Side-chain swaps in a nanobody against a Gp49-like protein

The target was a Gp49-like PF05973 family protein from Eubacteriales.

Target sequence: MYNIYFYKDKDGKEPVAEYIIGLSDKKDKDSRIKLNKIRDYIKVLSEYGTKAGEPYLKHLDGDIWELRPLRDRILFVGWKNGSFVLLHQFMKKTQKTPKREIEKAKRELSDLIERGMNYE

Starting nanobody, numbered sequentially along the chain: QVQLVESGGGLVQAGGSLRLSCAASGRTSSILKTAWFRQAPGKEREFVAAVSWDGSTQYADSVKGRFTISRDNAKNTVFLQMNSLKPEDTAVYYCAASLLDLPIPGPSNFHYWGQGTQVTVSS

All structures and changes in binding described here were computed, and none was measured.

1. The first variant swapped binder arginine 27 to asparagine in CDR1 and proline 103 to lysine in CDR3. Arg27 had formed a salt bridge with target Asp25, and Pro103 had rested on target Met1. The predicted effect was positive, and the variant became the baseline. Asn27 hydrogen-bonded to the backbone of target Ser24, Lys103 stayed on Met1, and the backbone of binder Gln1 bonded to Asp25. These hydrogen bonds may have outweighed the lost salt bridge.

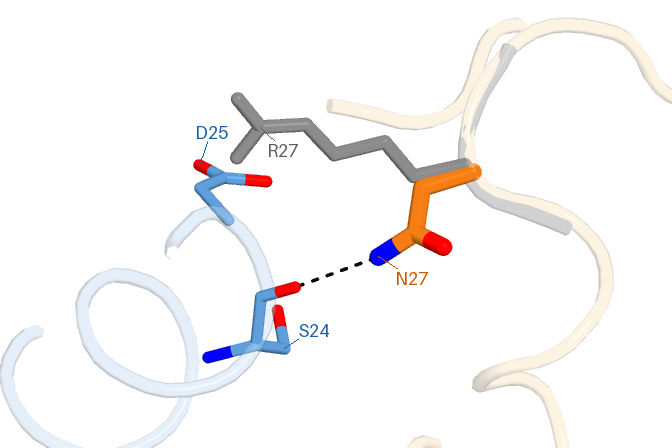
Arginine 27 (gray) to asparagine (orange), with target Ser24 and Asp25 in blue. These views use one predicted model apiece and draw its polar contacts as dashes; some don't hold up in repeat predictions, and the text doesn't count them.

2. In CDR3, leucine 102 was swapped to phenylalanine and serine 108 to leucine. Leu102 had packed against target Ile4 and Ile42, while Ser108 had grazed the target strand around Tyr5. The pair was predicted to be severely damaging. No reliable binding pose emerged, perhaps because the ring was too bulky for the leucine's site, although either swap could have been responsible.

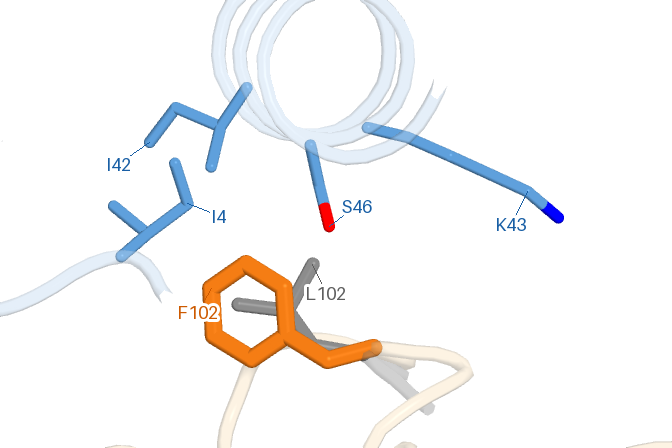
Leucine 102 to phenylalanine, with target Ile4, Ile42, Lys43 and Ser46.

3. Binder lysine 103, which lay against target Met1, was swapped to phenylalanine. By the score, this was inferior to the baseline. Phe103 still touched Met1, and binder Asp101 gained a salt bridge with target Lys43, so the contacts did not explain the decline.

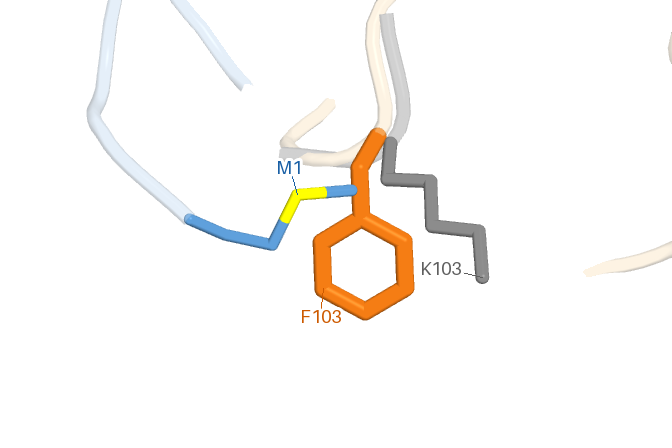
Lysine 103 to phenylalanine, beside target Met1.

4. At the same contact with target Met1, binder lysine 103 was swapped to proline, the starting residue. This was predicted to be advantageous and was kept, leaving Asn27 as the baseline's only difference from the start. Pro103 touched target Met1 and Ser46, while target Lys43 gained a salt bridge with binder Asp101 and packing from binder Leu102. Proline's rigidity may have shaped the loop favorably, and the first variant's gain evidently came from Asn27.

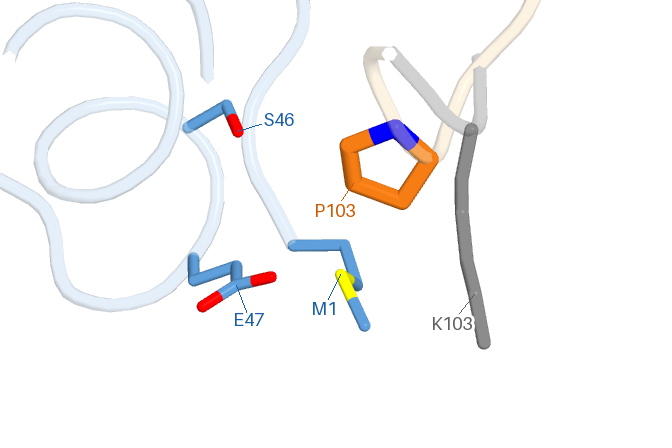
Lysine 103 to proline, with target Met1, Ser46 and Glu47.

5. Binder leucine 102, seated among target Ile4, Ile42 and Lys43, was swapped to aspartate. The predicted effect was strongly negative. Asp102 hydrogen-bonded to the Ile4 backbone, the pose shifted, and binder Leu99 left target Ile20 and Ser24. The new bond probably could not repay the cost of placing a charge in a largely hydrophobic site.

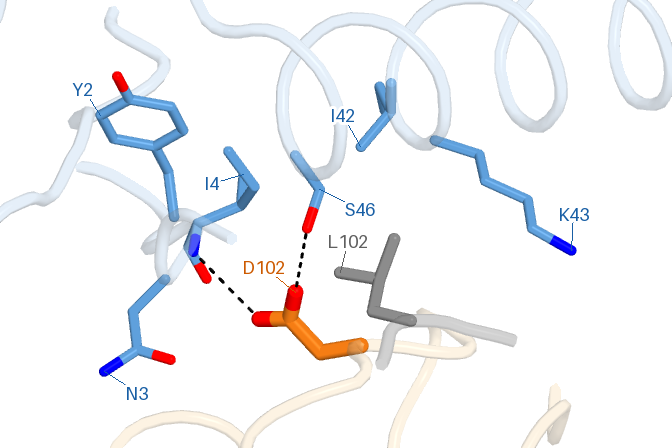
Leucine 102 to aspartate, near target Ile4, Ile42 and Lys43.

6. This CDR3 variant combined proline 103 to serine with tyrosine 112 to alanine. Pro103 had contacted target Met1 and Ser46, and Tyr112 had brushed target Ile21, Ser24 and Asp25. The result was far inferior by the score. Ser103 retained only Met1, Ala112 made no lasting contact, and the CDR1 hydrogen bonds rearranged. A looser loop or loss of the tyrosine's support could have accounted for this.

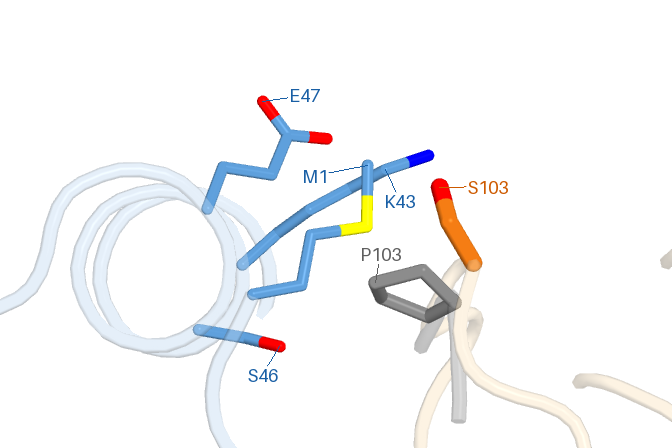
Proline 103 to serine, with target Met1, Lys43, Ser46 and Glu47.

7. Asparagine 27 was swapped to arginine, and tryptophan 53 to serine in CDR2. Asn27 had bonded to the backbone of target Ser24, whereas Trp53 had no persistent partner on the target. Together the swaps were predicted to be highly damaging. Arg27 regained its salt bridge with target Asp25 and lay on target Ile21, but binder Gln1 lost its bond to Asp25. Ser53 made no stable contact, so any cost there was presumably indirect.

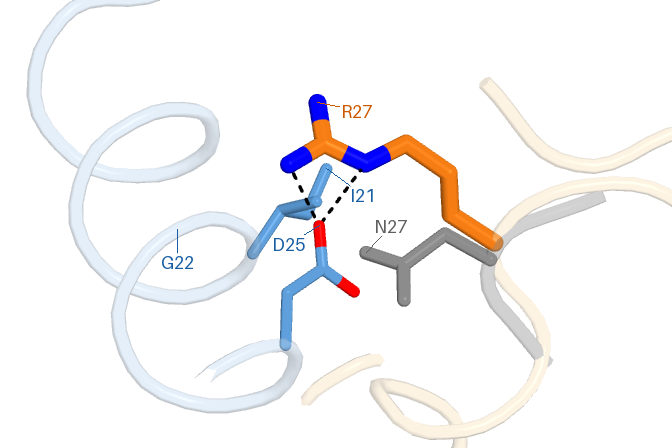
Asparagine 27 to arginine, with target Ile21, Gly22 and Asp25.

8. In CDR3, proline 107 and tyrosine 112 were each swapped to aspartate. Pro107 had skimmed target Tyr119 and Glu120, and Tyr112 target Ile21, Ser24 and Asp25. A large negative effect was predicted. Asp107 remained marginally in touch with Glu120, and Asp112 held no consistent contact. Repulsion from the acidic Glu120 and Asp25 was a plausible cause, as was altered loop shape.

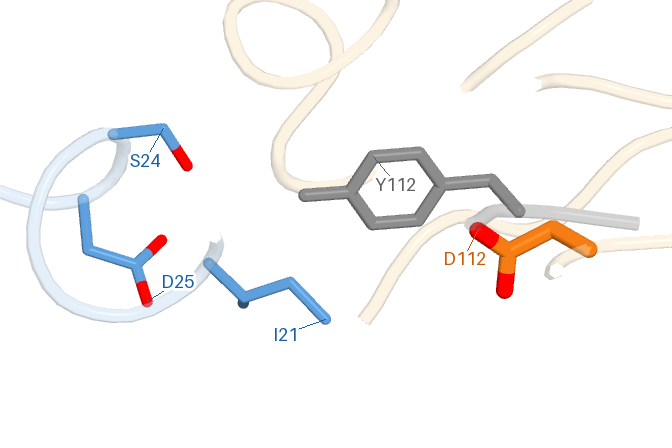
Tyrosine 112 to aspartate, with target Ile21, Ser24 and Asp25.

9. Binder asparagine 27 to arginine was paired with proline 103 to glycine. The old residues had engaged the target at the Ser24 backbone and at Met1 and Ser46, respectively. The score placed this variant below the baseline. Arg27 again reached target Ile21 and Asp25 while binder Gln1 lost its hydrogen bond, and Gly103 scarcely met Met1. Both swaps may have contributed, glycine by giving up proline's packing and stiffness.

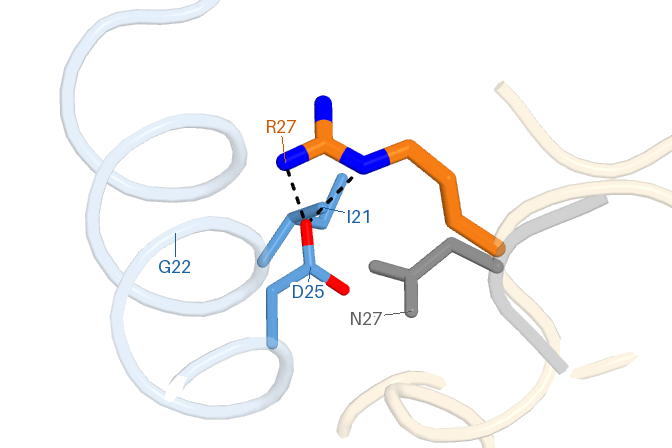
Asparagine 27 to arginine, beside target Ile21, Gly22 and Asp25.

10. In CDR3, leucine 100 was swapped to glutamine and aspartate 101 to asparagine. Leu100 had packed against target Phe6, Arg39 and Ile42, and Asp101 had paired with target Lys43. The variant was much inferior by the score. It docked differently, with Gln100 on target Tyr5 and Phe6 and Asn101 bonded backbone to backbone with target Ile4. Losing both a hydrophobic anchor and a salt bridge likely undermined the original arrangement.

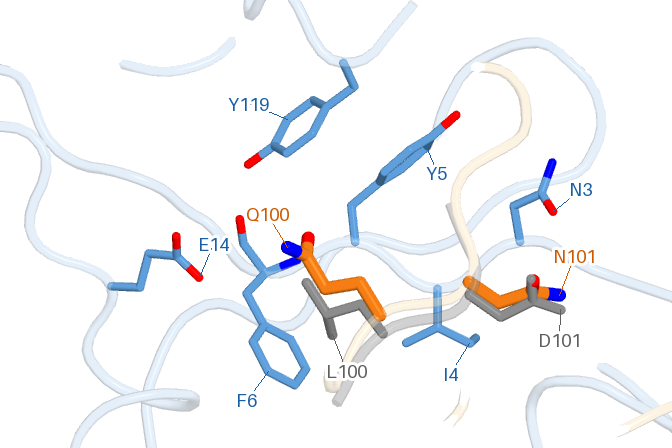
Leucine 100 to glutamine and aspartate 101 to asparagine, near target Ile4, Tyr5 and Phe6.

11. Binder leucine 99 was swapped to threonine and aspartate 101 to tyrosine. Leu99 had covered target Ile20, Ile21 and Ser24, its backbone bonding to target Arg39, and Asp101 had bridged to target Lys43. The predicted effect was sharply negative. The binder could not be placed with confidence, possibly because threonine was too short to cover the helix and tyrosine lacked the charge for Lys43.

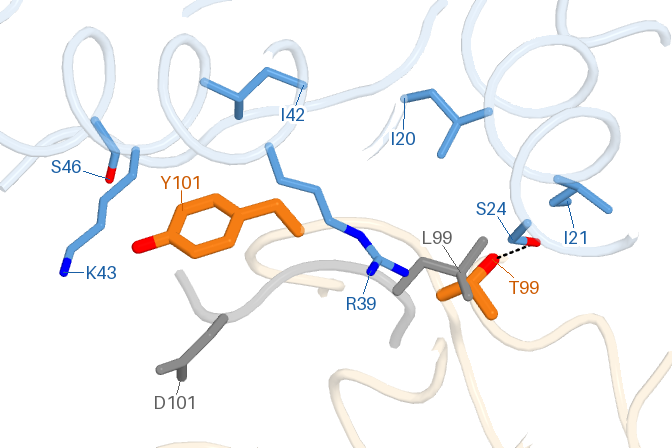
Leucine 99 to threonine and aspartate 101 to tyrosine, near target Ile20, Ile21, Arg39 and Lys43.

12. Farther along CDR3, serine 108 was swapped to glutamine and histidine 111 to phenylalanine. Ser108 had touched target Tyr5 and bonded to the backbone of target Phe6, while His111 had rested on target Ile21. The variant was far superior by the score and became the baseline. Gln108 kept the Tyr5 contact, and both it and binder Asn109 hydrogen-bonded to the backbone of target Ile4. Phe111 spread across target Phe6, Ala17, Ile20 and Ile21. Fuller burial of this hydrophobic patch and amide bonding to the strand edge probably helped, although neither swap was tested alone.

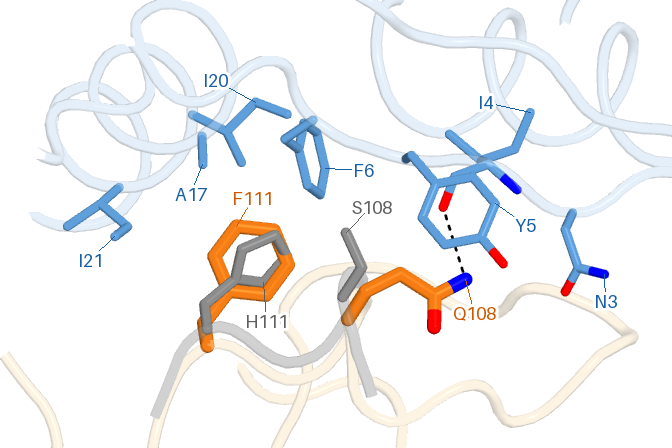
Serine 108 to glutamine and histidine 111 to phenylalanine, near target Ile4, Tyr5, Phe6, Ala17, Ile20 and Ile21.

13. Binder aspartate 101, the salt-bridge partner of target Lys43, was swapped to valine, and tyrosine 112, lightly touching target Ile21 and Ser24, to leucine. The combination was predicted to be very damaging. No dependable pose was found. Valine could not pair with Lys43, and leucine may have supported the loop less well than the aromatic ring.

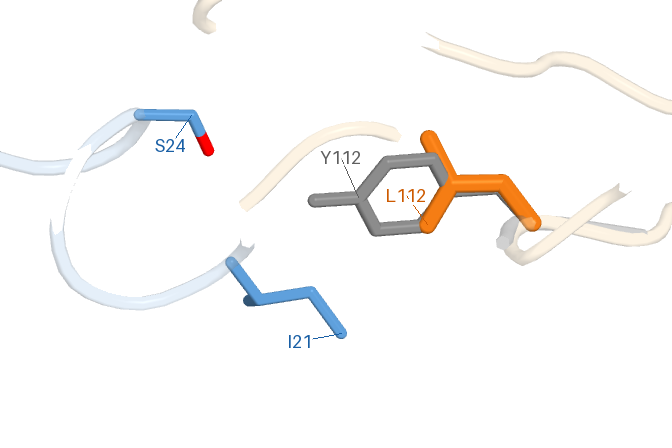
Tyrosine 112 to leucine, with target Ile21 and Ser24.

14. Binder leucine 102 was swapped to glutamate and glutamine 108 to serine. Leu102 had contacted target Ile4, Ile42 and Lys43, and Gln108 target Tyr5 and the Ile4 backbone. The predicted effect was strongly negative. The complex could not be modelled confidently. Since earlier baselines had carried Ser108 and aspartate alone had been damaging at 102, glutamate was the likelier main cause.

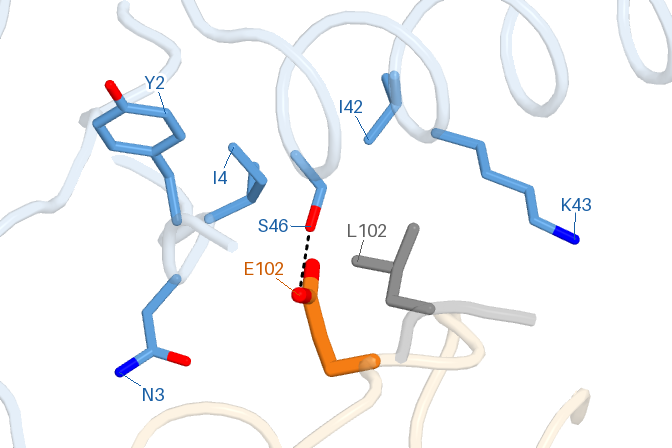
Leucine 102 to glutamate, near target Ile4, Ile42 and Lys43.

15. Binder leucine 99 and asparagine 109 were each swapped to aspartate. Leu99 had lain on target Ile20, Ile21 and Ser24, and Asn109 had bonded to the backbone of target Ile4. By the score, the variant was greatly inferior. Its placement on the target was uncertain. A carboxylate would be expected to suit the hydrophobic helix face poorly and, unlike an amide, could not donate a hydrogen bond to the strand.

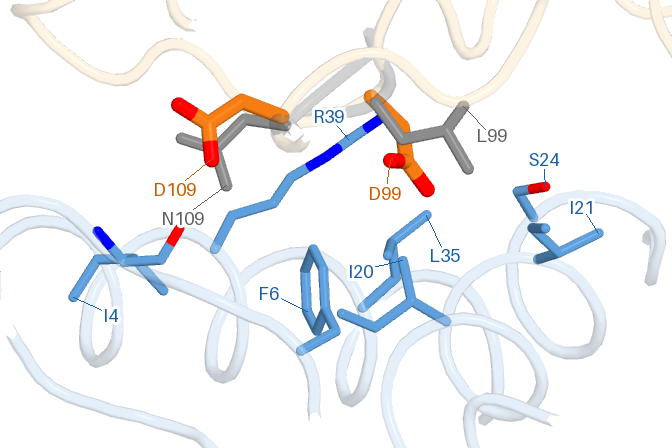
Leucine 99 to aspartate and asparagine 109 to aspartate, near target Ile4, Ile20, Ile21 and Arg39.

16. In CDR1, serine 30 was swapped to valine. Ser30 had hydrogen-bonded to the backbone of target Ser24 and, through its own backbone, to target Arg39. This single swap was predicted to be severely damaging. Val30 kept the Arg39 bond and packed against target Ile21 and Ser24, but the Ser24 backbone lost its bonds to binder positions 30 and 27. The small hydroxyl apparently mattered more than added hydrophobic contact.

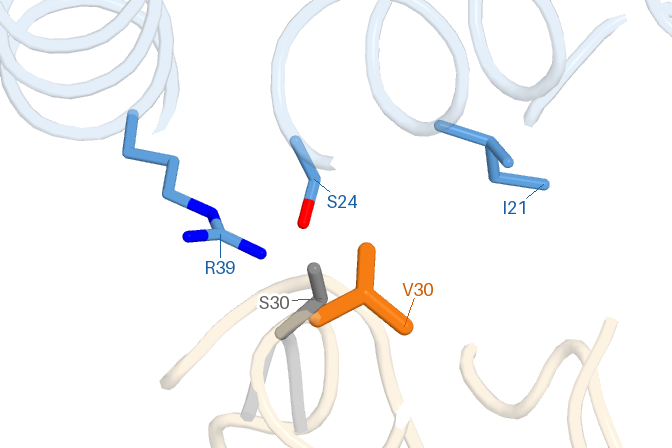
Serine 30 to valine, with target Ile21, Ser24 and Arg39.

The best design overall was variant 12, carrying arginine 27 to asparagine, serine 108 to glutamine and histidine 111 to phenylalanine. It was far superior to the start by the score, and its interface was confidently predicted.

Final sequence: QVQLVESGGGLVQAGGSLRLSCAASGNTSSILKTAWFRQAPGKEREFVAAVSWDGSTQYADSVKGRFTISRDNAKNTVFLQMNSLKPEDTAVYYCAASLLDLPIPGPQNFFYWGQGTQVTVSS

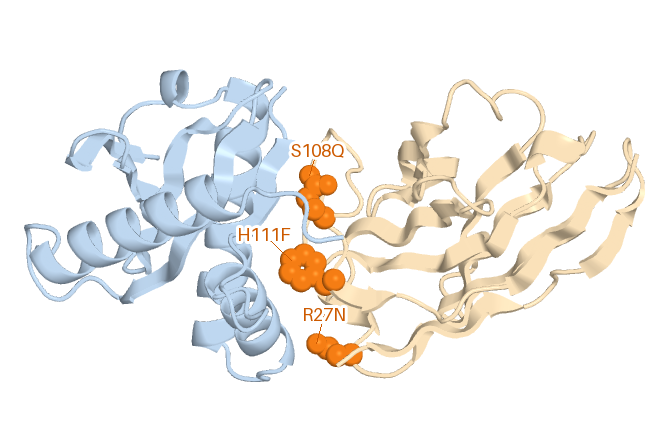
The final complex, with the target pale blue, the binder pale orange and side chains differing from the start as orange spheres.

The predictions favored an interface carried by a hydrophobic CDR3: leucine at 99 and phenylalanine at 111 on the target helix around Ile20 and Ile21, leucines at 100 and 102 around target Ile42, and proline at 103 with isoleucine at 104 on target Met1. Around this core they favored aspartate at 101 facing target Lys43, amides at 108 and 109 for the target Ile4 backbone, and asparagine at 27 and serine at 30 for the target Ser24 backbone. They disfavored a negative charge at 102, valine at 30 and replacement of binder Pro103. On the less direct evidence of paired swaps, they also disfavored polar residues at 99 and 100 and the loss of binder Asp101 or Tyr112.